Interviewer: How does an antibody grip a site where greasy side chains sit among acidic loops and exposed backbone? That is the problem posed by this DUF551 domain-containing protein from Alphaproteobacteria.

The target sequence is: MDRYPIATAPKDGLAIIVSHPDVGAFVMCWNPTATNHLFAPGQTGMWEAPDRSMTWKEGEDGPTEWSHLPA

The starting antibody Fv is: VH: QVQLVQSGAEVKKPGSSVKVSCKASGYTFKDFIISWVRQAPGQGLEYLGIINHKRGFLTYNEKFKGRVTITADKSTSTAYMELSSLRSEDTAVYYCARMTFHKSELLEKTDVWGQGTMVTVSS VL: DVVMTQSPLSLPVTLGQPASISCRSSQSVVDANGNTRLYWFQQRPGQSPRRLIYKVSNRASGVPDRFSGSGSGTDFTLKISRVEAEDVGVYYCMQAVQFQLTFGQGTKLEIK

Predicted structure:
Amino acid sequence: MDRYPIATAPKDGLAIIVSHPDVGAFVMCWNPTATNHLFAPGQTGMWEAPDRSMTWKEGEDGPTEWSHLPA
Amino acid sequence: QVQLVQSGAEVKKPGSSVKVSCKASGYTFKDFIISWVRQAPGQGLEYLGIINHKRGFLTYNEKFKGRVTITADKSTSTAYMELSSLRSEDTAVYYCARMTFHKSELLEKTDVWGQGTMVTVSS
Amino acid sequence: DVVMTQSPLSLPVTLGQPASISCRSSQSVVDANGNTRLYWFQQRPGQSPRRLIYKVSNRASGVPDRFSGSGSGTDFTLKISRVEAEDVGVYYCMQAVQFQLTFGQGTKLEIK
């Protein structure tokens, strides 16, 4: 499975795998209008599971890599 | 020594909300994962959600999406779980736990659980 | 949802004898990185649960080596080689794929 830096991840709503070595890997897509005053005050946009059960902030402590979903 | 100390037992009416606190004490190096799990009397374990404040992620059991809110206050090392629109079937012991599923074997070897908070929902 | 089914639900055992608990998942419990996210917990009477086994077969800290986990695919087993009095309690398997945790029904282990 090819892994890419998170900075290159598609933010168009495509479901992808995002990961951090300290947390794990999760299927998510970018939600550009989401905010979270708890984790990322003043930041718009975050990673969100397709069913909205999980959110993950962007930034230094967020996911570091991504990959395509398996075919 | 890390300990998780939860708020005391609560008796609630149907339709109200409850907010359970979970205070970490001892040394922590910063944000850690807190999981919330409940256990109805004589029943098994049921997951509610997970917060990782440092990594800025939050997940909920889809069954409770819309009724459960999980937050944390880093300055007091306290996590909170709020359950709204309470029903009698929400009567349970609510646990917080540092229950990690980390890549590092060291962190996966241990967990720490709060003592539990009994929430009774009755008319 | 991933349904975890344990068998048996009640397990009376003579002290010093082996015990075996089965756990079956309704679908794969392998995450996006290829890790099998299957865990076992013990809950002694009147206590909070504690982790026994992580990722199928790895013992958690402080867990005696009489406890072992095994399995693959959707079928998993917890074994106790010689049951001791302190092993009384309820045992749960759990899967953690996508952090959507689901537990088995629990197996109550008792000394007969």

Designer: All structures and binding effects here are computed, not measured, and may be mistaken. Numbering runs sequentially along each chain.

Interviewer: What comes of heavy-chain arginine 55 to valine with histidine 102 to arginine?

Designer: Arg55, in CDR-H2, forms salt bridges with target Asp22 and Asp61 and hydrogen-bonds to His20; His102, in CDR-H3, holds target Asp22. The modelled interaction gets weaker. No reliable structure emerges, but lost charge pairing may contribute.

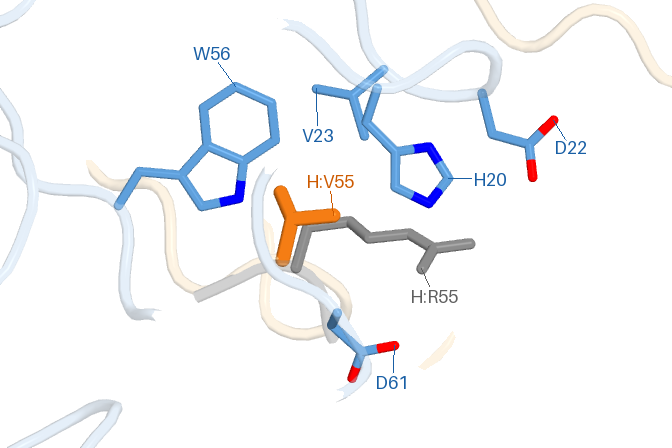
Heavy-chain arginine 55 to valine, old side chain gray and new orange, with target His20, Asp22 and Asp61 in blue. Here and below, any dashes link polar atoms that lie close in one sampled model; the text counts only contacts that most of the models share.

Interviewer: And heavy-chain leucine 58 to isoleucine?

Designer: Leu58 pairs its backbone with target Thr55. Predicted stability is about unchanged. Isoleucine rests against target Phe39, perhaps offsetting lost backbone bonds to Thr55 and Lys57.

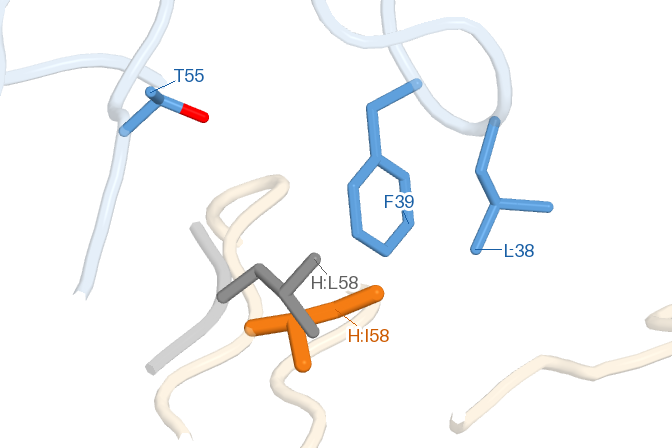
Heavy-chain leucine 58 to isoleucine, with target Leu38, Phe39 and Thr55.

Interviewer: Heavy-chain histidine 53 to methionine with arginine 55 to asparagine?

Designer: His53 touches target Phe39, while Arg55 reaches both aspartates. The pair is predicted to destabilize the complex. Its geometry is uncertain, though short, neutral asparagine cannot form salt bridges.

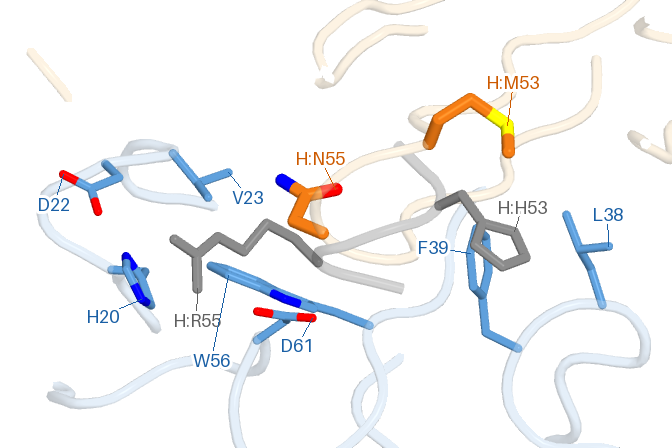
Heavy-chain histidine 53 to methionine and arginine 55 to asparagine, with target Asp22, Phe39 and Asp61.

Interviewer: What about heavy-chain leucine 58 to asparagine?

Designer: Leucine's link to target Thr55 uses only backbone. The modelled interaction holds roughly steady. Asparagine hydrogen-bonds to target Asn36 and meets Phe39, apparently an even trade for lost backbone bonds.

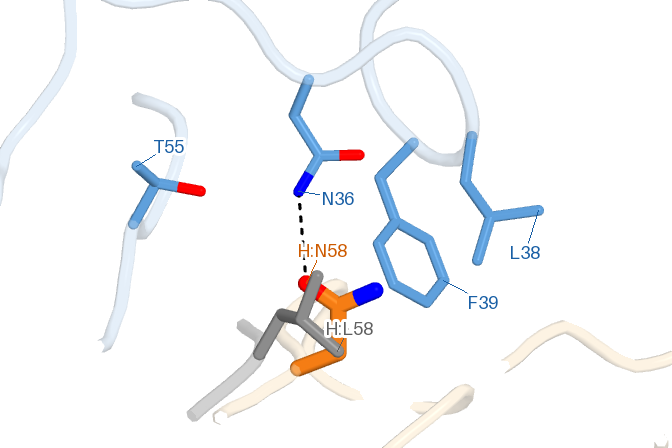
Heavy-chain leucine 58 to asparagine, with target Asn36 and Phe39.

Interviewer: Light-chain asparagine 33 to aspartate?

Designer: This CDR-L1 residue grazes target Arg3 and Ala25. Predicted binding hardly moves. Aspartate only skims target Gly24 and Ala25, probably too peripheral to matter.

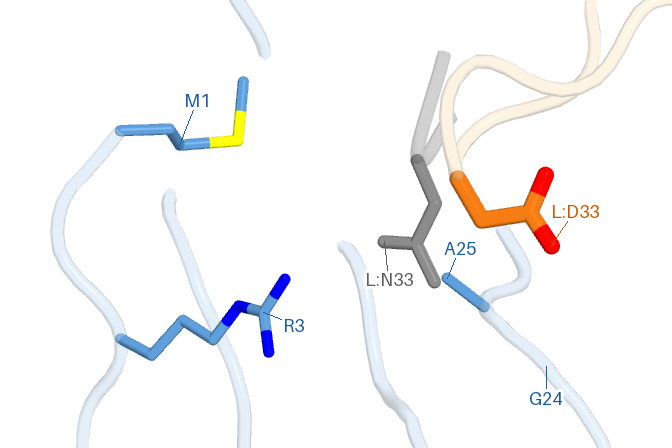
Light-chain asparagine 33 to aspartate, with target Arg3, Gly24 and Ala25.

Interviewer: Heavy-chain glycine 56 to alanine with light-chain glutamine 98 to leucine?

Designer: Gly56 bonds to target Lys57 through the backbone; Gln98, in CDR-L3, lies on target Phe26 and hydrogen-bonds to Val27's backbone. The modelled interaction weakens. The new contacts are unclear, but leucine's lack of a hydrogen-bonding side chain could matter.

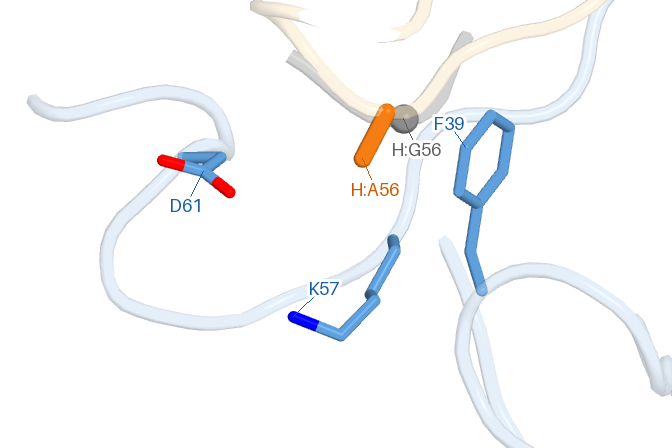
Heavy-chain glycine 56 to alanine, with target Phe39, Lys57 and Asp61.

Interviewer: Heavy-chain histidine 53 to glutamine with leucine 58 to lysine?

Designer: The originals contact target Phe39 and Thr55, respectively. This variant is predicted to destabilize the complex. Without a dependable structure, losing ring-against-ring packing is only a possible explanation.

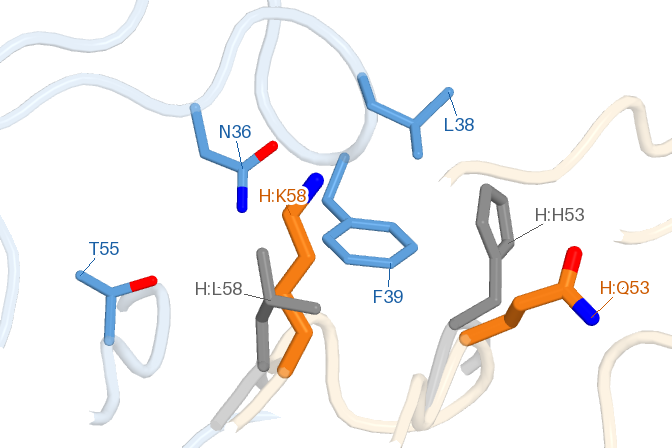
Heavy-chain histidine 53 to glutamine and leucine 58 to lysine, with target Phe39 and Thr55.

Interviewer: Heavy-chain lysine 54 to valine with arginine 55 to threonine?

Designer: Lys54 brushes target Lys57 and Asp61, beside the arginine's salt bridges. The modelled interaction gets weaker. Placement is uncertain, but removing two positive charges plausibly suits this acidic patch poorly.

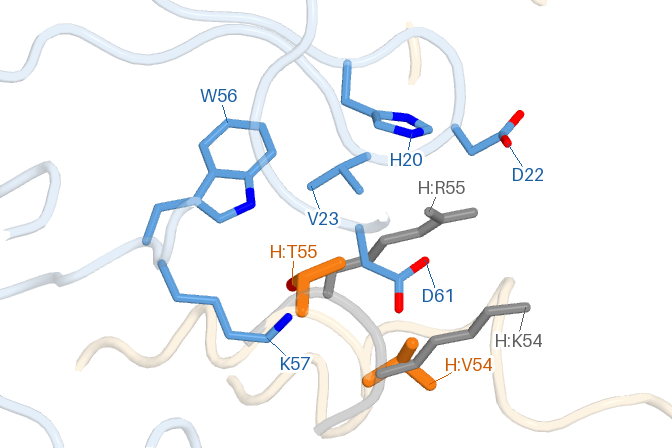
Heavy-chain lysine 54 to valine and arginine 55 to threonine, with target Asp22, Lys57 and Asp61.

Interviewer: Heavy-chain asparagine 52 to histidine with glycine 56 to serine?

Designer: Asn52 scarcely reaches target Val23 and Phe39; Gly56 offers only its backbone bond. Together the substitutions are predicted to stabilize the complex, replacing the start as the running best. Histidine packs against target Val23, while serine meets Phe39 and Lys57 and hydrogen-bonds to Asp61. These gains seem to outweigh losing heavy-chain Arg55's salt bridge to that aspartate.

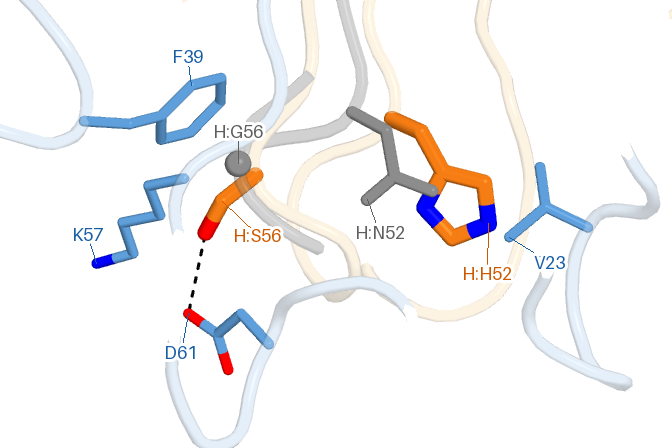
Heavy-chain asparagine 52 to histidine and glycine 56 to serine, with target Val23, Phe39 and Asp61.

Interviewer: Heavy-chain threonine 59 to asparagine with light-chain glutamine 100 to proline?

Designer: Thr59 sits against target Ser53 and Met54, and Gln100 hydrogen-bonds to that serine. The modelled interaction becomes much weaker. No trustworthy geometry results; threonine's packing and glutamine's hydrogen bond may both be missed.

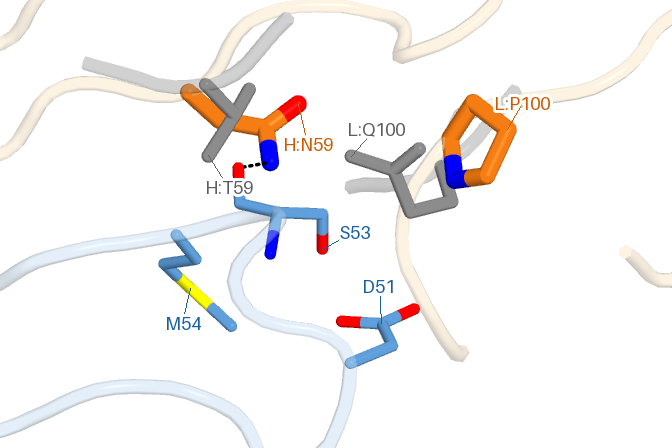
Heavy-chain threonine 59 to asparagine and light-chain glutamine 100 to proline, with target Ser53 and Met54.

Interviewer: Heavy-chain serine 56 to valine with leucine 58 to tyrosine?

Designer: Ser56 bonds to target Asp61, while Leu58 now only grazes target Phe39, Thr55 and their neighbours. The pair is predicted to destabilize the complex greatly. The arrangement is unresolved, but valine lacks the hydroxyl, and either larger residue might crowd the loop.

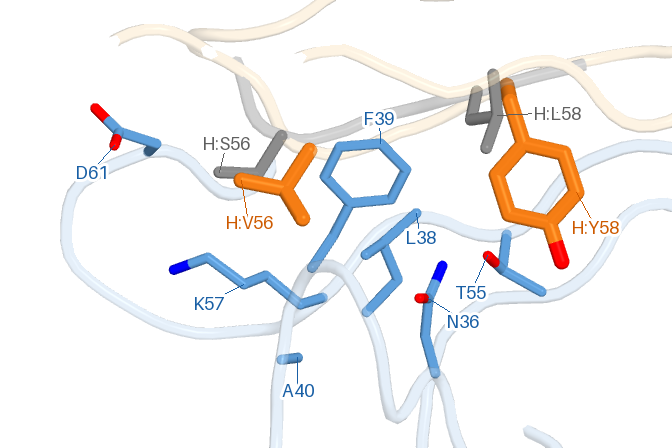
Heavy-chain serine 56 to valine and leucine 58 to tyrosine, with target Phe39, Thr55 and Asp61.

Interviewer: Light-chain alanine 32 to tyrosine with asparagine 33 to aspartate?

Designer: Ala32 touches target Ile17 and Ala25; Asn33 here hydrogen-bonds to target Arg3. The modelled interaction gets stronger, and both substitutions carry forward. Tyrosine covers target Ile17, Val27 and Pro70, while aspartate has no lasting contact. Fuller hydrophobic coverage is the likelier cause, since aspartate alone makes little difference in the starting design.

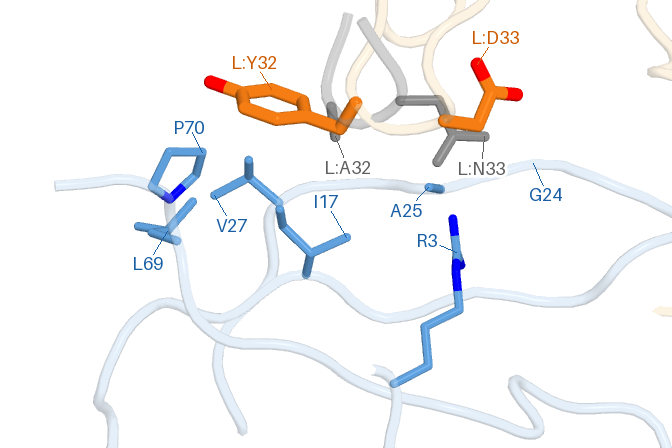
Light-chain alanine 32 to tyrosine and asparagine 33 to aspartate, with target Arg3, Ile17, Val27 and Pro70.

Interviewer: Heavy-chain phenylalanine 57 to glutamate with light-chain aspartate 33 to glutamate?

Designer: Phe57 nestles among target Val23, Phe26, Met28, Met54 and Trp56; the aspartate has no steady partner. The modelled interaction weakens sharply. The new contacts cannot be assigned, but putting a charge in that greasy pocket is probably costly.

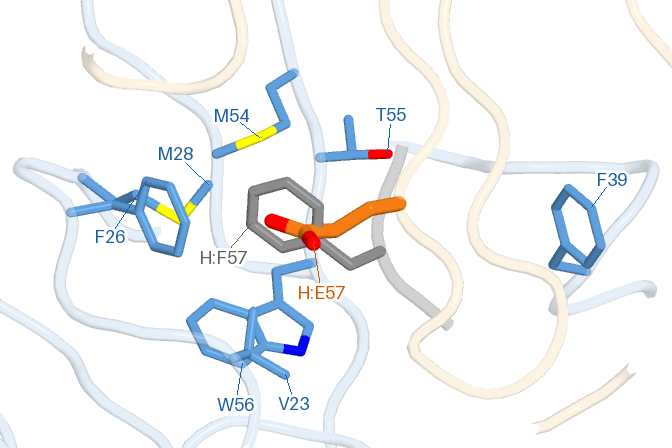
Heavy-chain phenylalanine 57 to glutamate, with target Val23, Phe26, Met54 and Trp56.

Interviewer: Heavy-chain threonine 59 to asparagine with light-chain aspartate 33 to serine?

Designer: Thr59 hydrogen-bonds to target Ser53's backbone and touches Met54; the aspartate remains unengaged. This is predicted to destabilize the complex severely, leaving no reliable structure. Two large losses share the threonine substitution, which casts suspicion on it without isolating it.

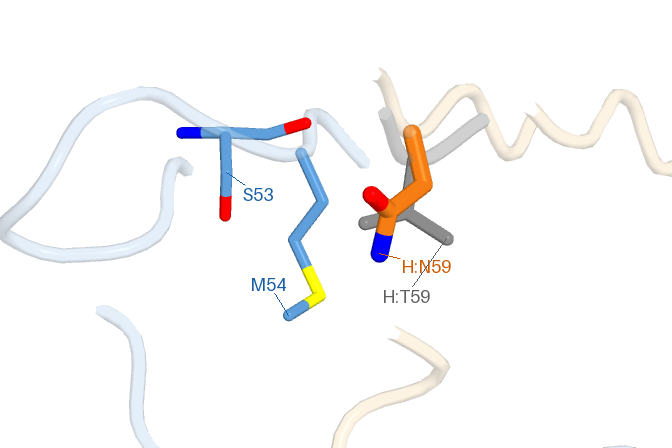
Heavy-chain threonine 59 to asparagine, with target Ser53 and Met54.

Interviewer: And heavy-chain histidine 53 to phenylalanine?

Designer: His53 leans on target Phe39. The modelled interaction strengthens, making this the running best. Yet phenylalanine only brushes that ring, so its own contacts do not explain the gain. The loop may resettle: heavy-chain Ser56 gains a hydrogen bond to target Asp61, absent from the preceding running best, though other bonds disappear.

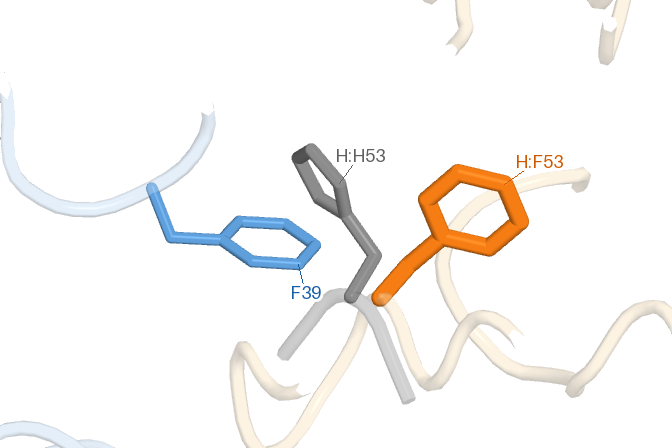
Heavy-chain histidine 53 to phenylalanine, with target Phe39.

Interviewer: Heavy-chain serine 56 to tryptophan with light-chain arginine 37 to tryptophan?

Designer: Ser56 contacts target Phe39 and Asp61; Arg37 skims target Val23 and Gly24. The modelled interaction gets far weaker. The heavy-chain tryptophan touches target Phe39, Lys57 and Asp61 without serine's hydrogen bond, and the light-chain one hardly reaches Val23. Crowding, the missing bond or the lost positive charge could be responsible.

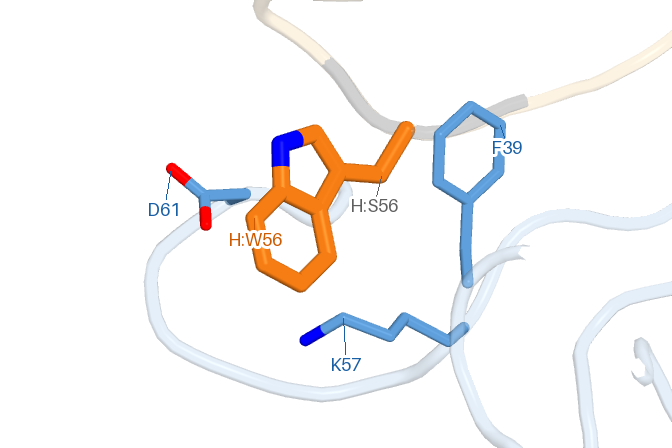
Heavy-chain serine 56 to tryptophan, with target Phe39, Lys57 and Asp61.

Interviewer: Heavy-chain leucine 58 to isoleucine with light-chain tyrosine 32 to leucine?

Designer: Leu58 now touches target Leu38; Tyr32 covers target Ile17, Val27 and Pro70. The pair is predicted to stabilize the complex and is kept. Isoleucine meets target Phe39, and the new leucine fits against Ile17, Ala25 and Phe26. A snugger hydrophobic fit is plausible, though neither substitution is isolated in this background.

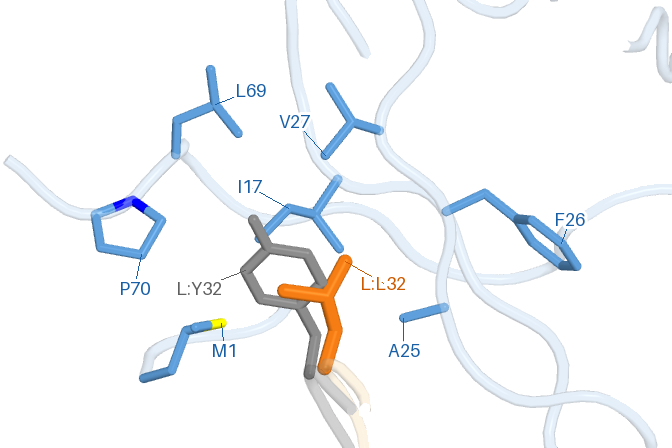
Light-chain tyrosine 32 to leucine, with target Ile17, Ala25 and Phe26.

Interviewer: Which variant ranks highest overall?

Designer: That one, with a modelled interaction far stronger than the start's. It carries heavy-chain His52, Phe53, Ser56 and Ile58, plus light-chain Leu32 and Asp33.

Its sequence is: VH: QVQLVQSGAEVKKPGSSVKVSCKASGYTFKDFIISWVRQAPGQGLEYLGIIHFKRSFITYNEKFKGRVTITADKSTSTAYMELSSLRSEDTAVYYCARMTFHKSELLEKTDVWGQGTMVTVSS VL: DVVMTQSPLSLPVTLGQPASISCRSSQSVVDLDGNTRLYWFQQRPGQSPRRLIYKVSNRASGVPDRFSGSGSGTDFTLKISRVEAEDVGVYYCMQAVQFQLTFGQGTKLEIK

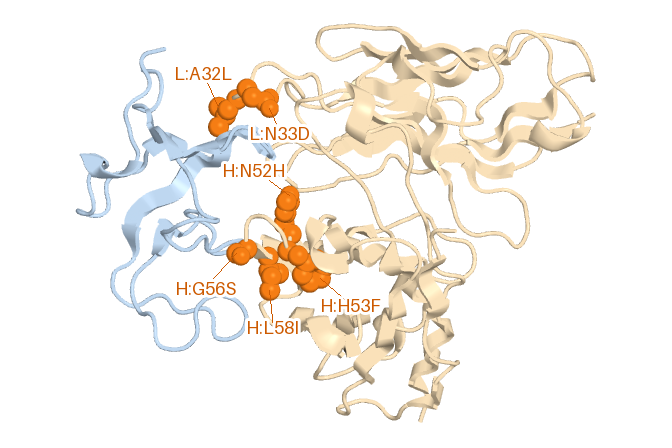
The final complex, target pale blue and binder pale orange, with side chains that differ from the start as orange spheres.

Interviewer: So what does this target want from a binder?

Designer: The predictions favor an interface centred on CDR-H2. Heavy-chain Phe57 fills the hydrophobic pocket, and heavy-chain Arg55 supplies a long, positive side chain for target Asp22. The same loop favors a small hydroxyl at 56 for target Asp61, threonine at 59 against target Met54, histidine at 52 against target Val23, and phenylalanine at 53 near target Phe39. Heavy-chain position 58 is more permissive.

On the light chain, they favor a hydrophobic residue larger than alanine at 32, with Gln98 and Phe99 retained against target Phe26. Although the evidence comes from paired substitutions, they argue against charge at heavy-chain 57, bulk at 56, asparagine at 59 and short, neutral side chains at 55.